# Changing a minibinder against a metallo-beta-lactamase domain

Our target was a metallo-beta-lactamase domain-containing protein from Verrucomicrobiae, or possibly a single domain of it: MLASSNGPFHYGDLKITPLPVQHAAVETIGFLFEKGKSRKVAYIPDVKFIPEATRQLITGVDVFIIDALQYAAHGTHFSLDEALAAAVAIEAKETWLTHLTHDYDVEMVSKTLPAGVQMAWDGLEVWL

We began with this 68-residue minibinder: MSSSPVRIILFPQPRRLPPDSEDAREMRRFARALARELRAQGYDVRLSRYGPSVYGLRLALAVRRGRR

The predicted pose of the binder on its target:
């Protein structure tokens, strides 16, 4: 009967909280993952706008995995600068940029990223 | 009471986990469990066409908060 309630749910000892975000004109979700009192990981791979209520759920998160499609502004995804601004606004401790176009020069861009921000790669693992 | 570490795997579009690997099976179980729970909460959930499994973090979700 609890299945009809909005809010966090569990997969084993992993607590999963849906994070409503906007992907242009449609709403989609990211996820907040928690395991006991350990780290919190926010995963938002498809986003153009993070509503205030969602931002409050992820303020101070240990790891922020966020859409940063490309350098230029895009109608349905965060640009690099928008992703960086979001990471600052929520005070994320570490940030991984994902959903990257092939147009990025990953080595060059990585040299310019702020401390605590890195570009994700195939097979990256984040442990809780 | 220990459990296996929970893994978040980023899997770029051109490559997928081998379909009969243990990691791929676990990701499919996870994706189906997520979809079931989200649908129970009223979300309209579609899994990615890149296969029947979630490769961690690359779900193409079309979410509608339905009024019913």
């Amino acid at each position: 009967m609890l299945a009809s309630s909005n809010g966090p749910f569990h997969y084993g000892d992993l607590k999963i909280t849906p994070l409503p975000v906007q992907h242009a004109a449609v709403e989609t979700i990211g996820f907040l993952f928690e395991k006991g009192k350990s780290r919190k990981v926010a995963y938002i791979p498809d986003v153009k706008f993070i509503p205030e209520a969602t931002r409050q759920l992820i303020t101070g998160v240990d790891v922020f995995i966020i859409d940063a499609l490309q350098y230029a502004a895009h109608g349905t995804h965060f640009s690099l600068d928008e992703a960086l601004a979001a990471a600052v606004a929520i005070e994320a401790k570490e940030t991984w940029l994902t959903h990257l176009t092939h147009d990025y020069d990953v080595e060059m861009v990585s040299k310019t990223l702020p401390a605590g921000v890195q570009m994700a790669w195939d097979g990256l693992e984040v442990w809780l | 009471m220990s459990s296996s570490p929970v893994r978040i795997i980023l899997f770029p579009q051109p490559r997928r986990l081998p379909p009969d690997s243990e990691d791929a099976r676990e990701m499919r179980r996870f994706a189906r469990a997520l979809a079931r729970e989200l649908r129970a909460q009223g979300y309209d959930v579609r899994l990615s066409r890149y296969g029947p499994s979630v490769y961690g973090l690359r779900l193409a979700l079309a979410v509608r908060r339905g009024r019913r």

All the structures and binding outcomes here were computed predictions, and none came from an experiment.

The site consisted mostly of target strands. The binder's first strand ran alongside target G123 to L128, with binder I8 and L10 reaching toward target F33, Y43 and I65. The binder's helix laid F30, L34 and L38 across a hydrophobic face that included target F9, Y11, I16 and F31, and a later binder loop also met target F31.

Each step changed the best design so far, which we'll call the incumbent, and was compared with it.

## 1. L59F

We start in that later loop, where binder L59, resting against target F31, became phenylalanine. Relative to the starting design, predicted binding improved, and this variant became the incumbent.

The ring lay against target Y43 and P45. Elsewhere, binder F11 met target D122, while binder S3 lost its hydrogen bond to target K35. The gain may have come from this resettling of the interface, without necessarily depending on the ring's own contacts.

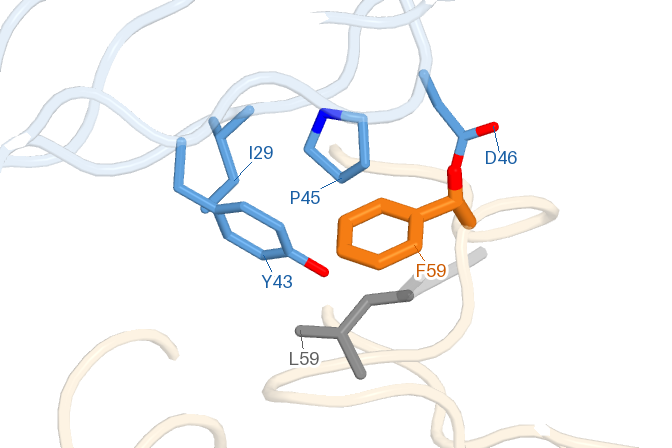
L59F with the old binder overlaid on the new pose, showing the old side chain in gray, the new in orange, and target I29, Y43, P45 and D46 in blue. Here and below, any dashes link polar atoms that lie close in one sampled model; the text counts only contacts that most of the models share.

## 2. S3Y

Near the binder's N-terminus, S3, which only grazed target D13 and K35, became tyrosine. This variant was predicted to be a weaker binder than the incumbent, so serine stayed.

The tyrosine found no lasting partner. Farther off, target D122 gained a salt bridge with binder R15 but lost its backbone hydrogen bond with binder Q13, possibly a poor trade.

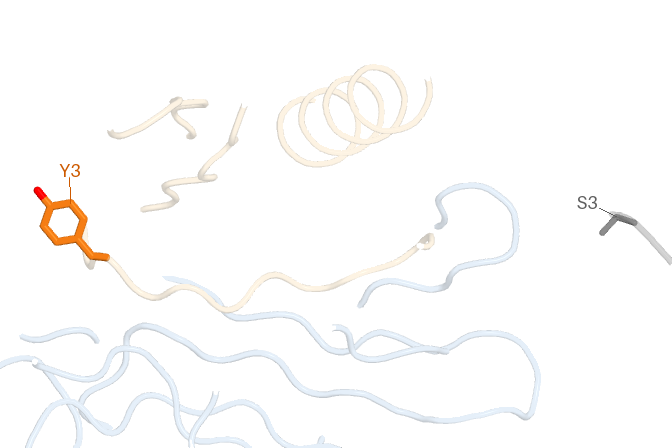
S3Y with the old binder overlaid on the new pose, and no target residue near enough to draw.

## 3. L61S

Binder L61, in the second strand, had no consistent target contact in the incumbent. When it became serine, predicted affinity slipped, and the change was dropped.

Serine did not engage the target either. Binder A62 picked up target I29, and the hydrogen bond from binder Q13 to target D122 again disappeared. Nothing at position 61 itself explained the decline.

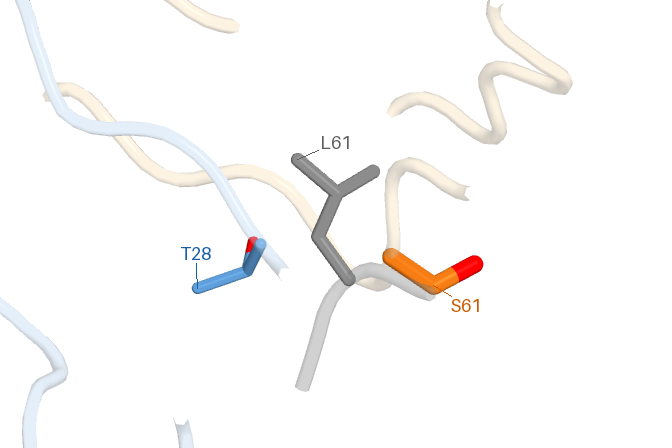
L61S, shown with target T28.

## 4. I9V, F11Y and Q13N

Next came I9V, F11Y and Q13N, in the first strand and the loop after it. Binder I9 had touched target G123, while F11 lay against target D122 and Q13 made a backbone hydrogen bond to it. Computed affinity improved, and all three changes entered the incumbent.

Binder V9 now touched target G123 and E125, binder Y11 spanned target D122 and G123, and N13 kept the hydrogen bond. Binder I8 lost target V41. A closer fit along this edge may have helped, but the step singled out no one change.

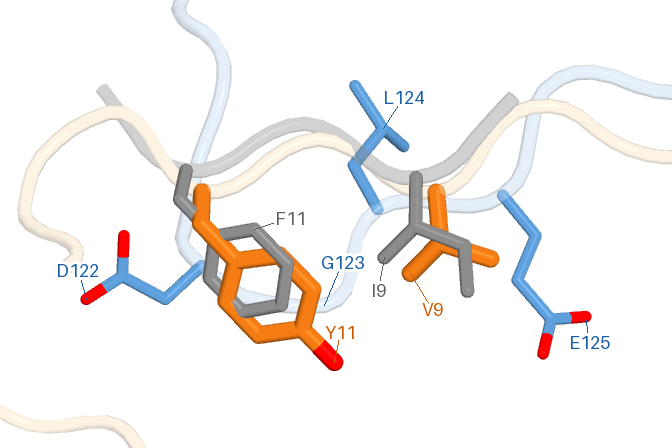
I9V and F11Y beside target D122, G123, L124 and E125.

## 5. F59A

Binder F59, by now against target F31 and Y43, was cut back to alanine. Relative to the incumbent, predicted binding was about unchanged, and phenylalanine stayed.

Alanine scarcely reached either residue. However, binder L57 moved from target D46 to F31, binder R58 made a backbone hydrogen bond to target D46, and binder Y43 hydrogen-bonded to target N6. These adjustments perhaps made up for the missing ring.

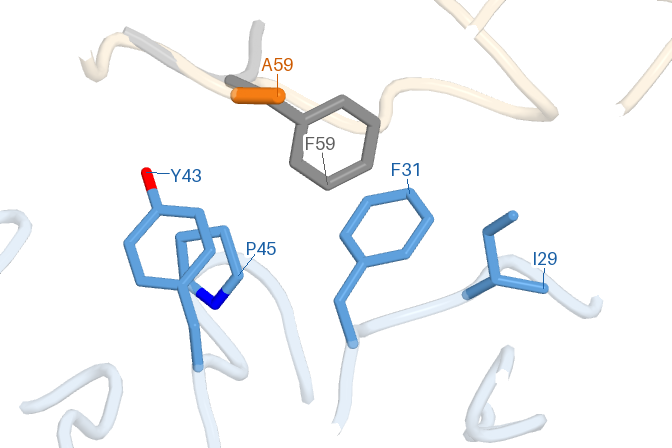
F59A among target I29, F31, Y43 and P45.

## 6. N13L and R16F

N13L and R16F made two polar loop positions hydrophobic. Binder N13 had a backbone hydrogen bond to target D122, which binder R16 just brushed. The variant was a far weaker predicted binder and was set aside.

Neither new residue held on to the target, and binder L10, Y11 and P12 lost contacts with target L124, D122 and A120, respectively. Greasy side chains probably suited this acidic spot poorly, although either change could have been responsible.

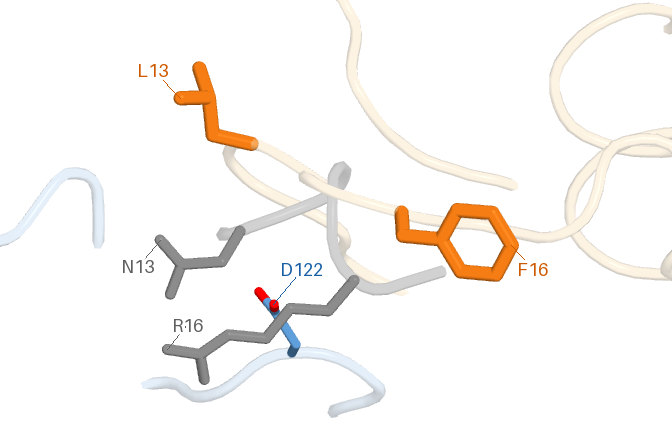
N13L and R16F near target D122.

## 7. Y55Q

Binder Y55 leaned on target V26 from the later loop. With glutamine in its place, modelled affinity was roughly preserved, and the incumbent stood.

Glutamine touched target L2 and T28 instead, which suggested that the aromatic contact was dispensable.

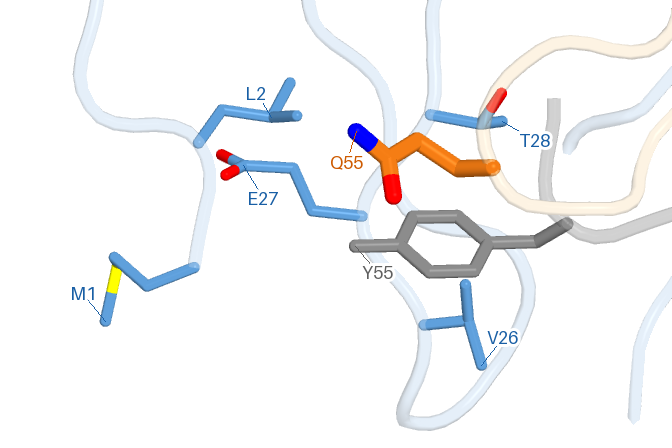
Y55Q with target M1, L2, V26, E27 and T28.

## 8. L34F and E37W

On the helix, L34F and E37W added aromatic bulk. Binder L34 had sat against target F9, I16 and F31, and binder E37 against target F9. Predicted affinity worsened, and neither change was kept.

F34 retained leucine's partners, and W37 spread over target P8, F9 and P18. Yet hydrogen bonds vanished between binder Q41 and target G7 and between binder A60 and target Y43, and binder I8 left target L128. The larger rings may have nudged the binder out of place.

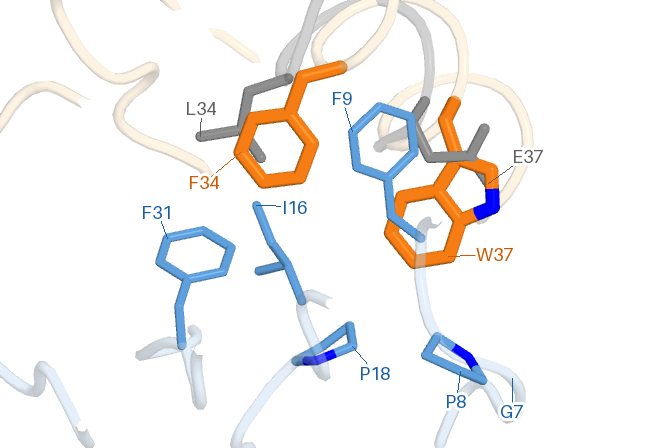
L34F and E37W against target G7, P8, F9, I16, P18 and F31.

## 9. R7Q and P12K

R7Q removed a positive charge and P12K added one. Binder R7 had touched target W127 and formed a salt bridge with target E125; binder P12 had covered target A120, W121 and D122. Predicted binding stayed about level with the incumbent, which remained in place.

Q7 kept both partners, hydrogen-bonding to E125, while K12 hydrogen-bonded to target L100 and D122. Binder R64 took up a salt bridge with E125, but binder A60 lost its bond to target Y43 and binder V63 left target L14. Gains and losses plausibly cancelled.

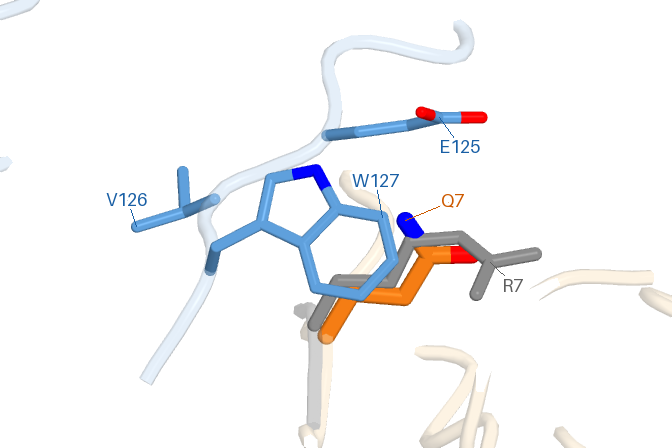
R7Q beside target E125, V126 and W127.

## 10. Q41L

Binder Q41, a helix residue with hydrogen bonds to target N6 and G7, became leucine. The variant was essentially no different in predicted binding and was not adopted.

Leucine settled against target F9, so a hydrophobic contact apparently substituted for the polar ones.

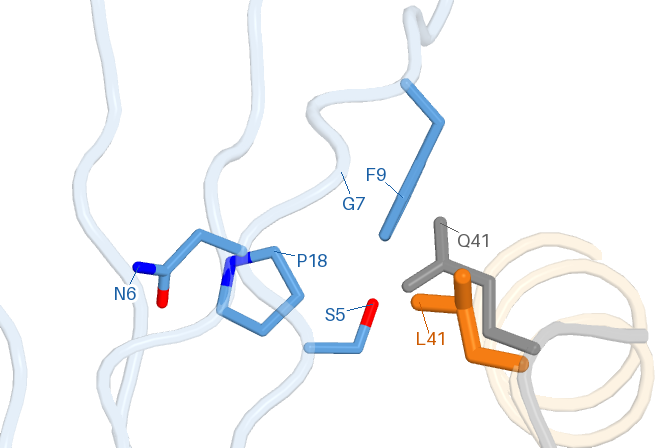
Q41L with target S5, N6, G7, F9 and P18.

## 11. V6A and L10H

Back on the first strand, binder V6 touched target K35, and binder L10 nestled against target Y43, I65 and L124. Both also paired with the target's backbone. With V6A and L10H, predicted affinity fell, and the incumbent stood.

The backbone pairing survived, and A6 touched target L14. Histidine kept target Y43 and hydrogen-bonded to target T98, but gave up its packing against I65 and L124. A polar ring may have fitted this hydrophobic patch poorly, though the alanine could also have contributed.

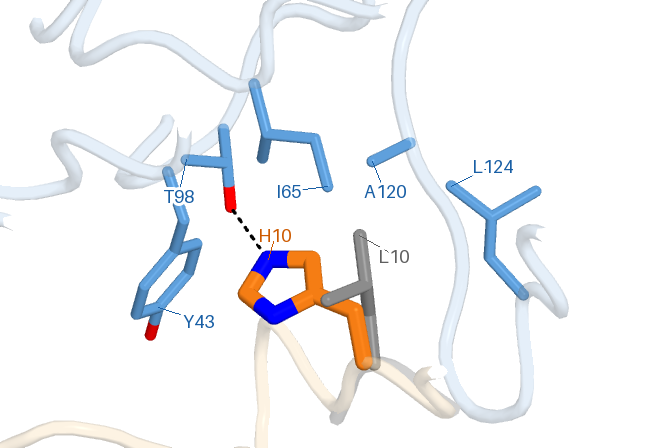
L10H among target Y43, I65, T98, A120 and L124.

## 12. L10Q and Y43F

L10Q replaced the same leucine, while Y43F removed the hydroxyl from the binder's own Y43, a neighbor of target I29. Computed affinity worsened, and both changes were discarded.

Glutamine hydrogen-bonded to target T98 and kept target L124, but lost target Y43 and I65. Binder F43 touched target N6 and I29, while binder Y55, A60 and V63 lost contacts. As with histidine, a new hydrogen bond seemed a poor return for hydrophobic packing, although neither substitution was tested alone.

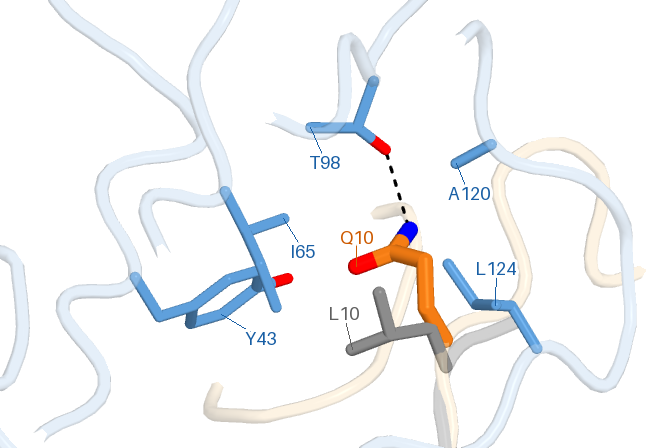
L10Q among target Y43, I65, T98, A120 and L124.

## 13. V9I

Binder V9, lying against target G123 and E125, went back to isoleucine. Relative to the incumbent, predicted binding hardly moved, so valine stayed.

Isoleucine touched the same residues. This suggested that the gain in step 4 owed more to F11Y, Q13N or both.

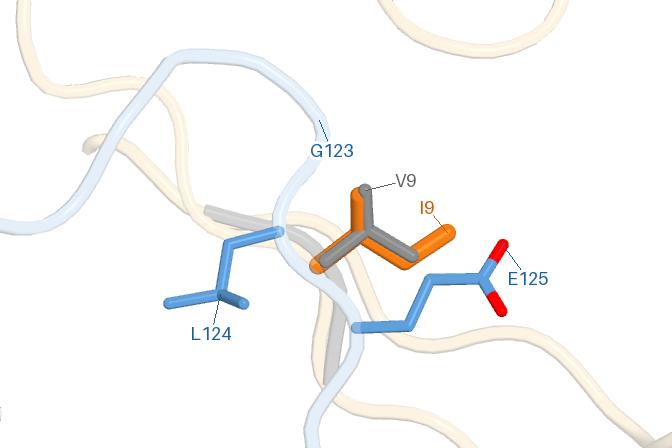
V9I beside target G123, L124 and E125.

## 14. Y55G and L57G

Y55G and L57G removed two side chains from the later loop. Binder Y55 had touched target V26, and binder L57 had touched target H23, T28 and D46. The variant was predicted to be a far stronger binder and became the incumbent.

The glycines only skimmed the surface, but binder R58 gained a backbone hydrogen bond to target D46. Binder L10, Y11 and F30 shed packing against target L124, G123 and F33, respectively.

Glycine permits backbone shapes that other residues disfavor, so the loop may have settled with less strain. The new hydrogen bond was unlikely to be the whole story, since it had also appeared in step 5 without a net gain.

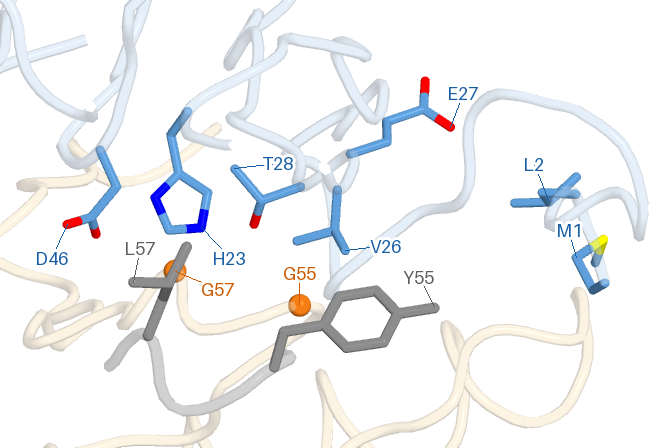
Y55G and L57G with target M1, L2, H23, V26, E27, T28 and D46.

## 15. L10F and F59L

Binder L10 now rested on target Y43 and I65, and binder F59 on target I29, F31 and Y43. With L10F and F59L, predicted affinity dropped steeply, and the pair was rejected.

F10 kept its partners and added target V126, while L59 lost target I29. Crowding at position 10 was a plausible cause, given that position 59 had tolerated alanine. Still, leucine at 59 had already trailed phenylalanine in step 1, so both changes may have mattered.

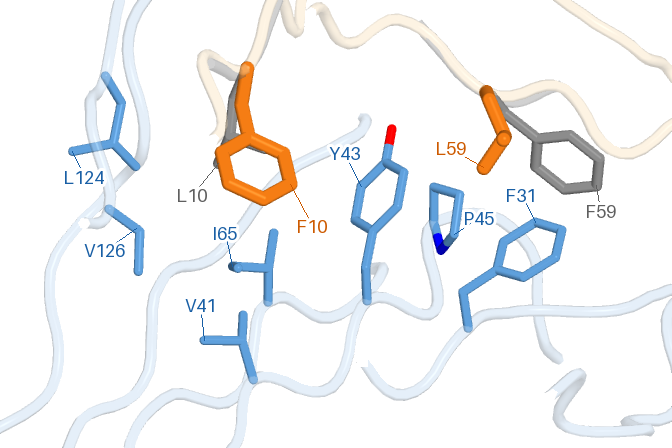
L10F and F59L with target F31, V41, Y43, P45, I65, L124 and V126.

## 16. G56V

Binder G56, between the new glycines and in faint contact with target H23 and D46, became valine. Modelled affinity worsened greatly, so glycine stayed.

Valine pressed against target H23, and binder F59 reached target P45. These added contacts did not explain the loss; a branched side chain may have restricted the loop's shape.

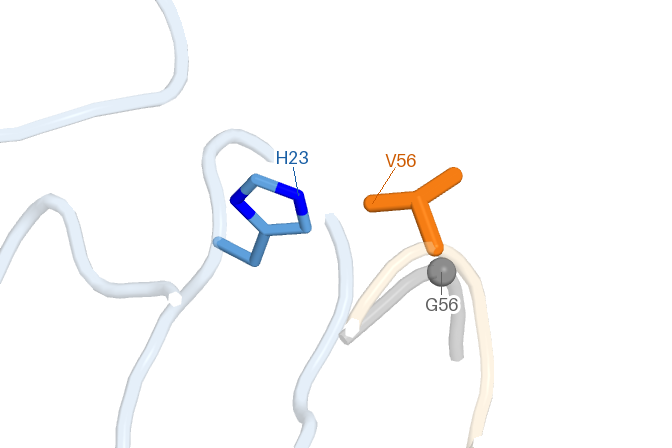
G56V next to target H23.

## 17. G56Q and L61W

G56Q changed that same glycine, and L61W enlarged a binder leucine that now lay against target F33 and Y43. Predicted binding deteriorated sharply, leaving the incumbent in place.

Glutamine merely grazed target H23, while tryptophan added target F31 to leucine's partners. Losing glycine could have been enough, as valine suggested, but the tryptophan's bulk could not be ruled out.

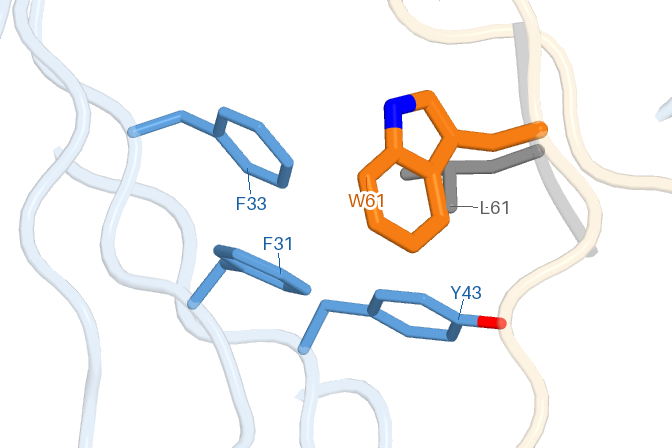
L61W against target F31, F33 and Y43.

## 18. I8Y and R16K

I8Y came together with R16K. Binder I8 had touched target F33 and L128 and paired with the backbone of target V126, while binder R16 lightly met target H102 and D122. The variant was predicted to bind far more weakly and was not kept.

Lysine made no stable contact. Tyrosine reached target Y11, D13, L14 and K35, and its backbone paired with target L128 instead. Binder S3 and S4 lost their bonds to target K35, and binder V9 replaced P5 against target W127. The large ring may have pushed the strand out of register, though it was not tested alone.

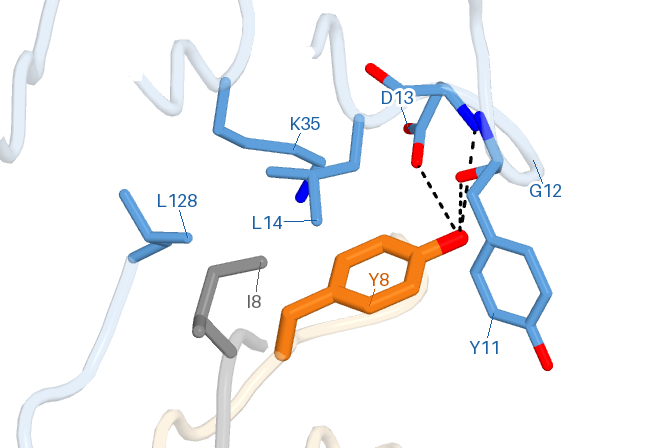
I8Y with the old binder overlaid on the new pose, beside target Y11, G12, D13, L14, K35 and L128.

## What this target wanted

The best design came from step 14. It carried I9V, F11Y, Q13N, Y55G, L57G and L59F, and was predicted to bind far better than the start, with a confidently modelled interface.

Its sequence was: MSSSPVRIVLYPNPRRLPPDSEDAREMRRFARALARELRAQGYDVRLSRYGPSVGGGRFALAVRRGRR

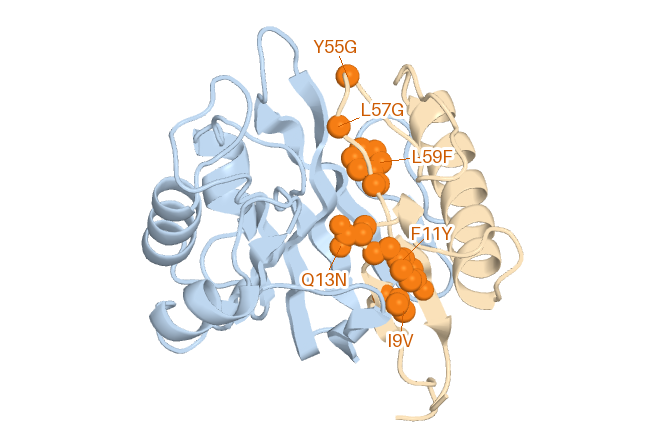
The whole final complex, with the target pale blue, the binder pale orange and the side chains that differ from the start as orange spheres.

The predictions favored a binder strand paired with target G123 to L128, with medium-sized aliphatic side chains at binder positions 6, 8 and 10, and valine or isoleucine at 9. Beside target D122, they favored binder Y11 together with a polar N13. Binder F30, L34 and L38 covered the target's hydrophobic face, joined by F59 and L61 near target Y43. In the loop by target H23 and D46, they strongly favored glycines at binder positions 55 to 57. Binder positions 7, 12 and 41 appeared more forgiving.

The predictions argued against any of the side chains tried at position 56. On the less direct evidence of paired changes, they also disfavored polar or aromatic residues at 10, tyrosine at 8, hydrophobic residues at 13 and 16, and large rings at 34 and 37. Above all, they seemed to favor a strand held in register and a loop free to settle, even over additional side-chain contact.